The starting design is a 73-residue helical minibinder set against D-fructose-6-phosphate amidotransferase from Actinomycetota. All structures and binding effects described here are predicted by computation, not measured at the bench.

Target sequence: MVGLRSTRRPVHCWPRAANPSQSRRSLGPLTASLRLMAAYVFFQGEVTDEGLYAKYKEKASATVGAYGGTYLVRGGPWSSLEGDEPAPRTVVISFDSVEAANAWYNSPEYEEARPIRQSASVGSLYIVEG

Starting binder sequence: MKEIIELLDKLLPKISSSKARRRIYKRGALQRINQLLKKGYSEEEIKEMINKFINEEKPSLKDFMKKLNKMLQ

Computed backbone of the complex, before any changes:
């Protein structure tokens, strides 16, 4: 008797619209919805060799975009609110899923950049699910 | 390796009051020091290098890491 309830929001296509591929405005009668959890790659650390790190940034930027990532924070200034000060540099990159973040980190393209970052900085790099 | 850790614990507070900076630099330094030991550096050579930085009037975390990276080349 109990079916799954729909919630997925299909894009509503306007019949005369020449733009059939926009965000849907109405909820479809889906019985279930899938939600992929966003994943966030965090770097917290400090750059120790600025020239070398600049080369890393050039190589890394292309790899992030190629694998669907978006920089949300890229070394912006911070203000402490509570507790000890954070590490001097924070980078946050969003991906659509943990699988996408891992695909990026383990990609052949990023593998070329990774040692440069590791040599030019100290810190931590890790994934947090949203 | 105990003595190397003790020397790092003496050096890092001299350069930075930031707990976060001391933690990431200690971890980064130990990673590089472990690689140097595998390449055949002795603990005495490494301790001597750290002591030079401890004895500087105004040592630099970035210069210390640059030295470790250069030794690994």
């Amino acid at each position: 008797m109990v079916g799954l309830r729909s919630t997925r929001r299909p894009v509503h296509c306007w019949p005369r619209a020449a733009n059939p591929s926009q965000s849907r405005r109405s909820l479809g009668p889906l019985t279930a919805s899938l939600r992929l959890m966003a994943a966030y790659v965090f770097f917290q650390g400090e750059v120790t060799d600025e020239g070398l790190y600049a080369k890393y940034k050039e190589k890394a930027s292309a790899t992030v975009g190629a694998y669907g990532g978006t920089y949300l924070v890229r070394g912006g200034p911070w203000s402490s609110l509570e507790g000890d000060e954070p590490a001097p540099r924070t980078v946050v990159i969003s991906f659509d899923s943990v699988e996408a973040a891992n695909a990026w980190y383990n990609s052949p393209e990023y593998e070329e950049a990774r040692p440069i970052r590791q040599s030019a900085s100290v810190g931590s790099l890790y994934i947090v699910e949203g | 390796m105990k003595e190397i850790i003790e020397l790092l614990d003496k050096l890092l507070p001299k350069i930075s009051s930031s707990k976060a900076r001391r933690r990431i630099y200690k971890r980064g330094a130990l990673q590089r020091i472990n690689q140097l030991l595998k390449k055949g550096y002795s603990e005495e050579e490494i301790k001597e290098m750290i002591n030079k930085f401890i004895n500087e009037e105004k040592p630099s975390l970035k210069d210390f890491m640059k030295k470790l990276n250069k030794m690994l080349q």

The binder presents its second and fourth helices to a surface of strands, loops and short helical stretches. On helix 2, K19, A20 and R21 meet the target loop running from D84 to P88, while I24 and Y25 lie across the strands bearing target E46 and V122. Further along, binder R27 hydrogen-bonds to target S124, and binder R32 to the target backbone at Q118 and S121. From helix 4, K62 and M65 rest on target T48, and N69 bonds to the backbone of target S119.

Each round makes one or two swaps in the current lead, the best design so far, which at first is the starting design.

## Round 1: K19T/Y25N

Here is what K19T/Y25N does to this binder: it sharply lowers predicted affinity. In the current lead, K19 forms a salt bridge with target D84, and Y25 hydrogen-bonds to target E46 while lying against E46, T48 and V122. The variant cannot be placed reliably on the target. Losing both a charge and a broad aromatic surface may be why, though their shares cannot be separated.

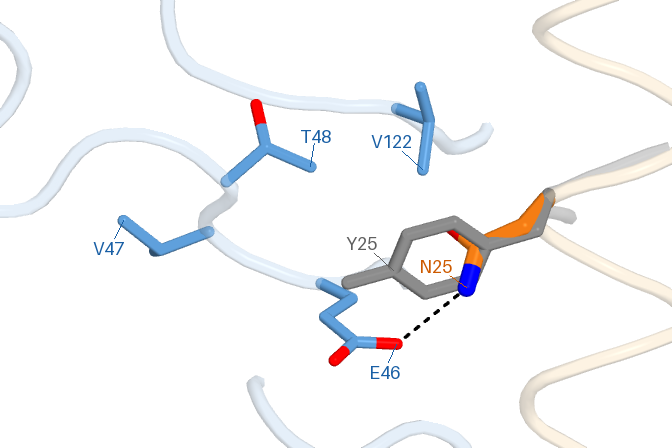
Binder swap Y25N, with the old side chain in gray, the new one in orange and target E46, V47, T48 and V122 in blue. Dashes in these pictures mark polar contacts in a single prediction; some don't hold up in repeat predictions, and the text doesn't count them.

## Round 2: R27Y/K62T

Given R27Y/K62T, the variant is expected to fall short of the current lead in binding the target. Binder R27 had a hydrogen bond to target S124, whereas tyrosine finds no lasting partner. Threonine at binder position 62 still touches target T48 but cannot reproduce the lysine's salt bridge to E50. Either lost polar link could account for the decline.

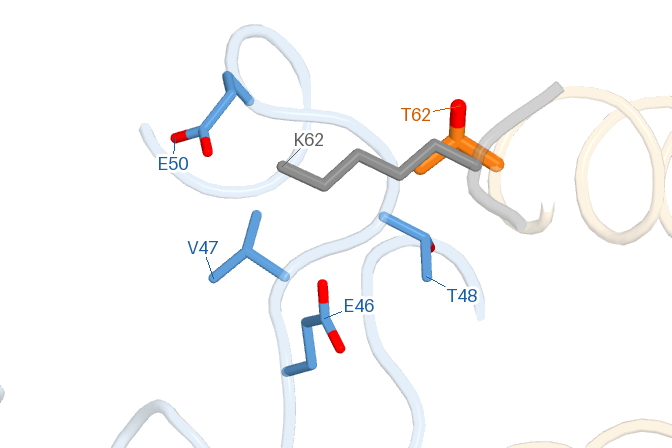
Binder swap K62T beside target E46, V47, T48 and E50.

## Round 3: R21A/Y25F

Swap in R21A/Y25F and the design ends up a much weaker binder in the prediction. Binder R21 had paired with target E46 and leaned on P88, and the hydroxyl of binder Y25 had bonded to that same glutamate. No dependable bound arrangement emerges, plausibly because the target's carboxylate is deprived of two partners at once.

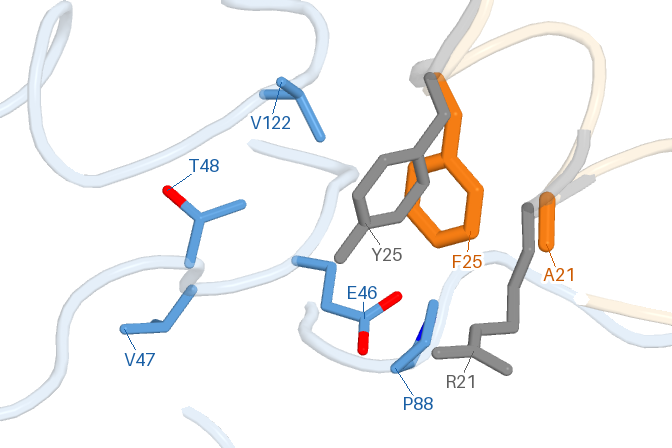
Binder swaps R21A/Y25F, laid onto the earlier design's pose, with target E46, V47, T48, P88 and V122.

## Round 4: M65H

The M65H swap is predicted to leave this binder far less able to bind the target. The flexible, nonpolar methionine on helix 4 covers target T48 and V122; with histidine, the binder's placement becomes uncertain. A rigid, polar ring probably fits poorly against the methyl groups of these residues. The starting design remains the current lead.

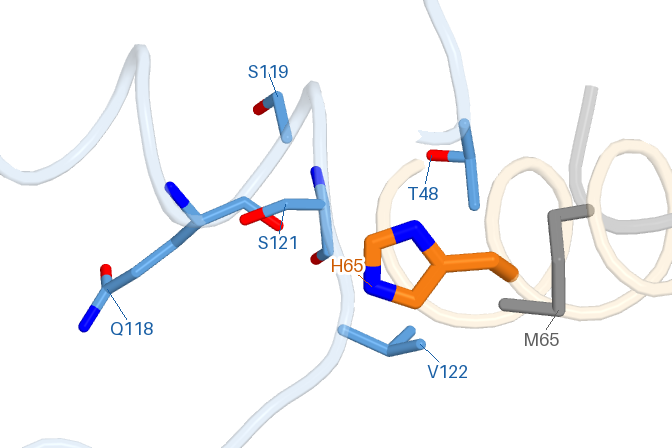
Binder swap M65H near target T48, Q118, S119, S121 and V122.

## Round 5: A20S

The effect of A20S is to raise predicted affinity. Alanine, near the start of helix 2, simply rests on target P86. Serine instead hydrogen-bonds to the backbone of target E85, and its own backbone bonds to target D84.

Its neighbours adjust. Binder S18 gains a bond to the backbone of target E85, binder K19 trades its salt bridge with target D84 for a bond from its own backbone, and binder R21 moves its salt bridge from target E46 to E85. The small hydroxyl seems to help knit the helix end to this acidic loop. A20S is carried forward.

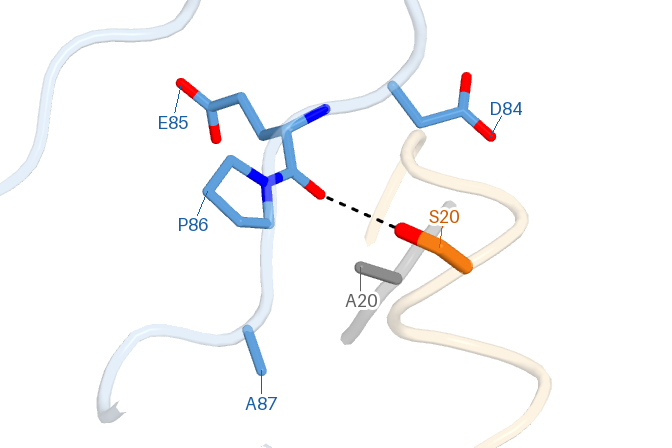
Binder swap A20S against target D84, E85, P86 and A87.

## Round 6: M65I/K70R

With M65I/K70R, the variant is expected to surpass the current lead in binding the target. Isoleucine covers target T48 and V122, just as methionine did, and binder position 70 makes no persistent contact as either lysine or arginine. The contacts therefore do not explain the gain. A less flexible nonpolar side chain may suit the patch, but neither swap can be credited alone. Both join A20S in the current lead.

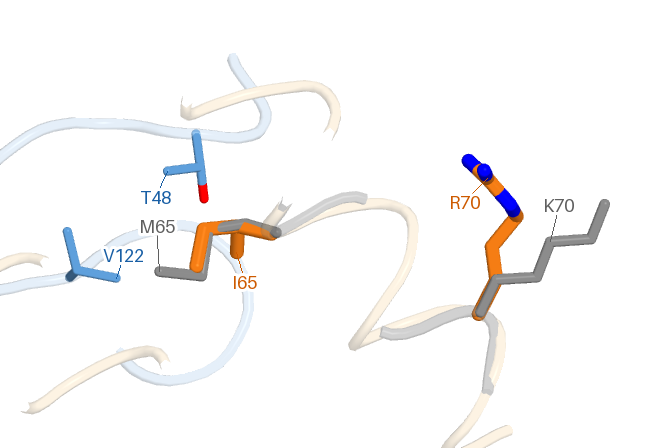
Binder swaps M65I/K70R, shown with target T48 and V122.

## Round 7: R21L/R27I

Bring in R21L/R27I and modelled binding ends up far weaker. Binder R21 had a salt bridge to target E85, a hydrogen bond to the P86 backbone and contact with P88; leucine only rests on target A87. Isoleucine at binder position 27 gives up the bond to target S124, and binder S18 lets go of the loop. Hydrocarbon side chains appear to be poor substitutes at one or both of these polar sites.

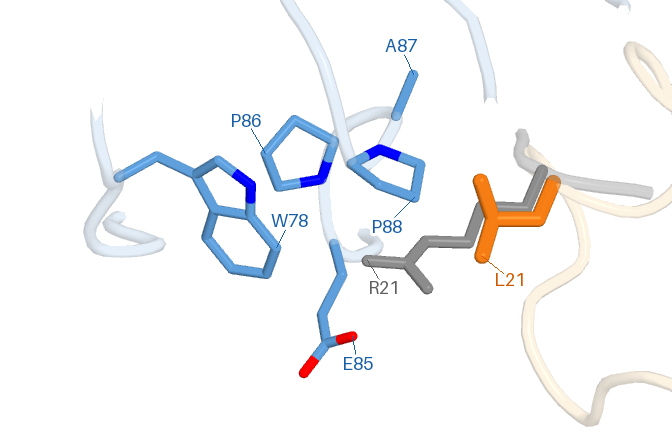
Binder swap R21L among target W78, E85, P86, A87 and P88.

## Round 8: L61F/K66Q

The L61F/K66Q variant is computed to be much less able to bind the target. On helix 4, L61 lies against target E46 and T48, while phenylalanine lies against T48 and V122. Binder K66 touches target D49, while glutamine bonds to the target backbone at T48. The new contacts look reasonable and give no clear cause. Added bulk, or the loss of a positive charge near an aspartate, may contribute.

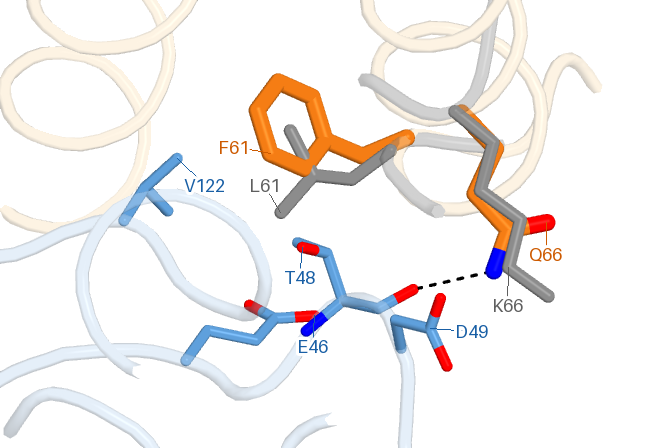
Binder swaps L61F/K66Q beside target E46, T48, D49 and V122.

## Round 9: R32L

Here is what R32L does: it greatly lowers computed affinity. In the current lead, R32 hydrogen-bonds to the target backbone at Q118, S119 and S121, where a helix gives way to a strand. Leucine holds no stable contact there. Helix ends often expose carbonyl oxygens, and arginine can donate to several at once, which probably explains the large cost of this single swap.

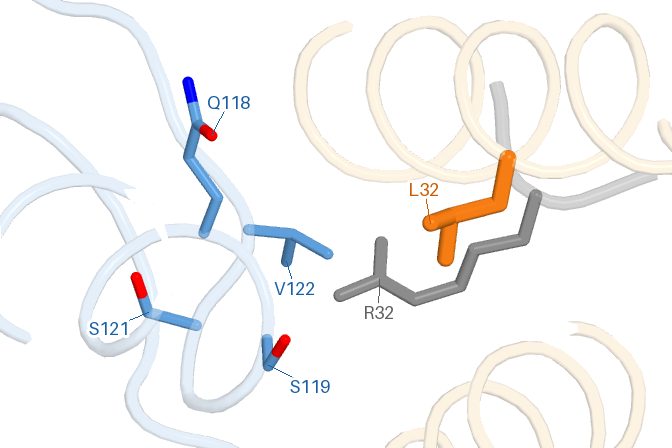
Binder swap R32L facing target Q118, S119, S121 and V122.

## Round 10: Y25F

Given Y25F alone, the variant is expected to fall far short of the current lead in binding. The ring still sits on target E46 and V122 and now touches T48, but the hydrogen bond to E46 is gone. Binder R21 picks up a salt bridge with that glutamate, while binder S18, K19 and S20 each lose a bond to the target's acidic loop. The tyrosine hydroxyl apparently both satisfies the glutamate and helps keep helix 2 aligned with the loop.

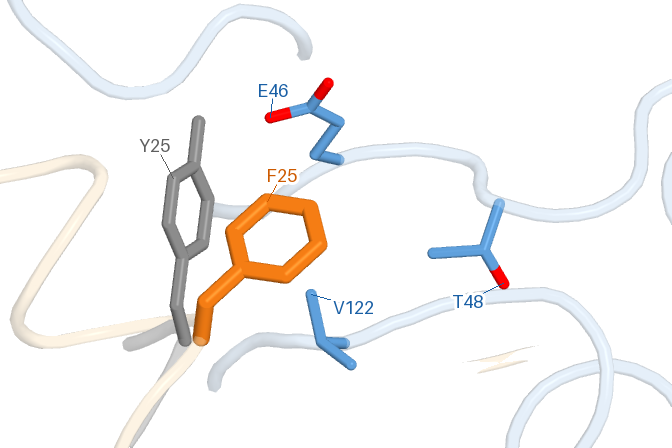
Binder swap Y25F against target E46, T48 and V122.

## Round 11: R32Q/N69H

Swap in R32Q/N69H and the result is predicted to be a far weaker binder. Glutamine only grazes target Q118, seemingly too short to replace the arginine's backbone bonds. Binder N69 had bonded to the backbone of target S119; histidine bonds to that of P115 and presses on P115, Q118 and S119.

The binder shifts as a whole, with its R21, I24 and K62 gaining contacts to target E46, A87 and D49, respectively, while its residues 18 to 20 lose bonds to the acidic loop. The new contacts do not appear to compensate.

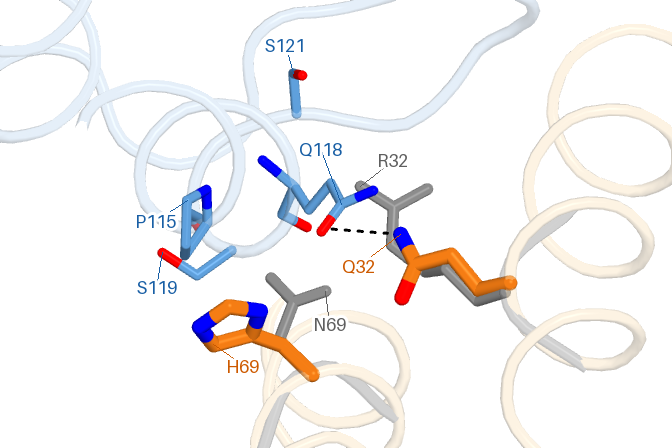
Binder swaps R32Q/N69H, with the old binder laid onto the new pose, near target P115, Q118, S119 and S121.

## Round 12: R32V

The R32V swap is expected to leave this binder much less able to bind the target. Valine has neither the reach nor the donor groups to engage the target backbone at Q118, S119 and S121. Binder R21 and K62 gain contacts with target E46, and binder Y25 with target T48, but binder residues 18 to 20 again lose loop bonds. The arginine's backbone bonds are the loss common to leucine, glutamine and valine, and so the likeliest cause.

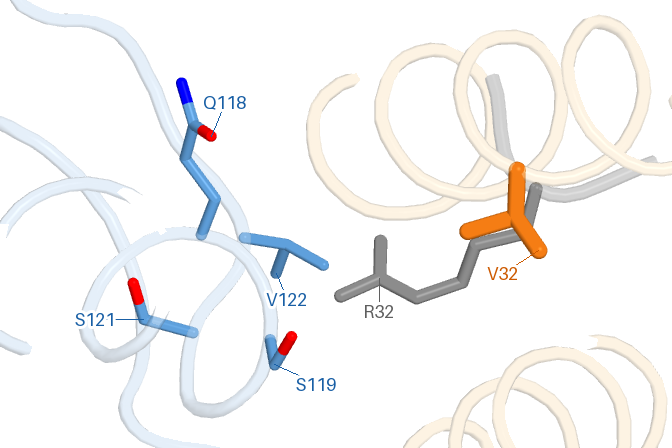
Binder swap R32V opposite target Q118, S119, S121 and V122.

## Round 13: K19R/R21M

The effect of K19R/R21M is a steep drop in modelled affinity. Binder K19 had bonded to target D84 through its backbone, whereas arginine scarcely reaches that residue. Methionine at binder position 21 lies on target A87 and P88 but lacks the polar links to E85 and P86. Binder S18 also loses its loop bond, and binder K62 its salt bridge to target E50. As with leucine, packing alone seems insufficient at position 21, although the accompanying swap clouds that reading.

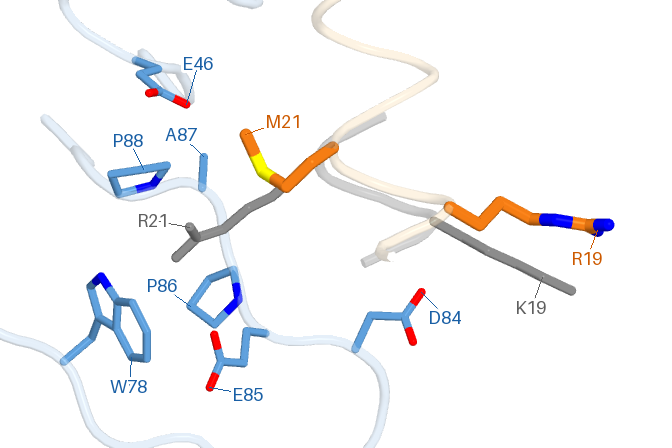
Binder swaps K19R/R21M with target E46, W78 and the loop from D84 to P88.

## Round 14: S18K

With S18K, the variant is expected to trail the current lead in binding the target. Serine, in the binder loop before helix 2, bonds to the backbone of target E85. Lysine forms a salt bridge with that residue, while binder R21 switches from it to target E46. Binder K19 and S20 lose their backbone bonds to target D84, although binder Y25 and K62 add some packing. The new charge may compete with R21, buying one salt bridge at the expense of a network.

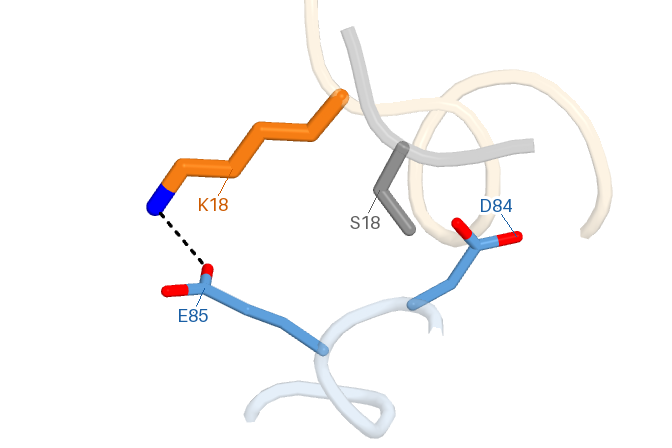
Binder swap S18K next to target D84 and E85.

## Round 15: S20R/L61H

Introduce S20R/L61H and predicted binding ends up much weaker. Binder S20 had bonded closely to target D84 and E85, and binder L61 had rested on target E46 and T48. The variant has no trustworthy pose from which to read new contacts. Arginine may be too large for the serine's place, and histidine may suit the leucine's patch poorly.

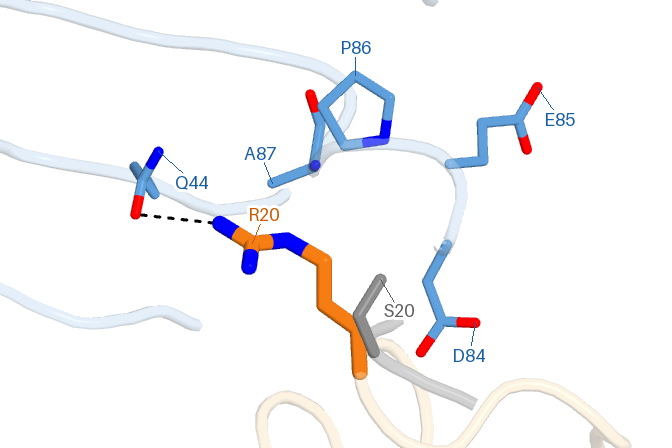
Binder swap S20R near target Q44, D84, E85, P86 and A87.

## Round 16: R21K/I24R

The R21K/I24R variant is predicted to be far less able to bind the target. In the current lead, R21 engages target E85, P86 and P88, and I24 covers target V122. The variant's position on the target is unresolved. Lysine keeps the charge but offers fewer hydrogen-bonding directions, and arginine at position 24 would bring a charge to a nonpolar contact; either could be responsible.

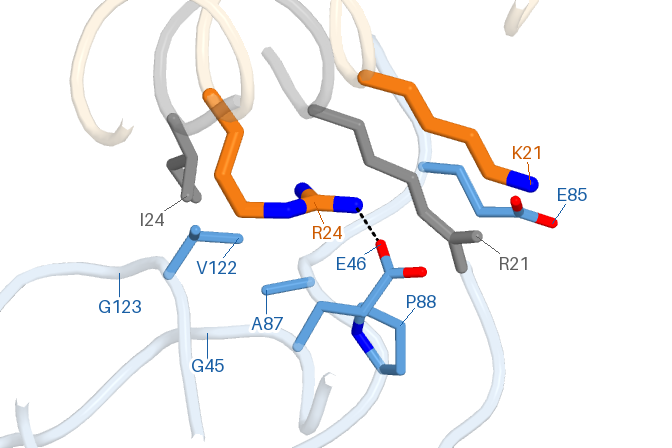
Binder swaps R21K/I24R with target G45, E46, E85, A87, P88, V122 and G123.

## What the target asks of a binder

The best design overall comes from round 6. It carries A20S/M65I/K70R and is predicted to bind far better than the starting design, with a confidently modelled interface.

Final binder sequence: MKEIIELLDKLLPKISSSKSRRRIYKRGALQRINQLLKKGYSEEEIKEMINKFINEEKPSLKDFIKKLNRMLQ

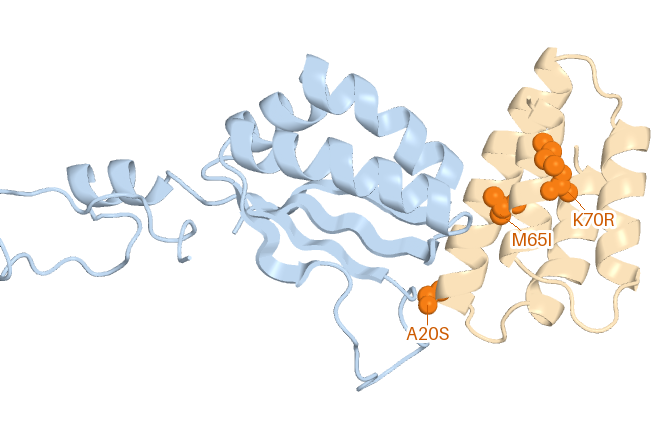
The whole final complex, with the target in pale blue, the binder in pale orange and the side chains changed by A20S/M65I/K70R as orange spheres.

The predictions favor a nonpolar centre held in place by well-aimed hydrogen bonds. At the centre, binder I24, Y25, L61 and I65 cover the patch formed by target E46, T48 and V122. Position 25 calls for tyrosine, hydroxyl included, and position 65 for a nonpolar chain such as isoleucine or methionine. On one flank, binder R32 supplies the reach and donors for the target backbone at Q118, S119 and S121. On the other, serines at binder positions 18 and 20 suit the loop at target D84 and E85.

Paired swaps suggest, less firmly, keeping binder I24 and L61 aliphatic and retaining R21, R27, K62, K66 and N69 around them. The predictions disfavor shortening binder R32, removing the hydroxyl of Y25, placing histidine at position 65, and adding a salt bridge that displaces the hydrogen bonds along the target's acidic loop.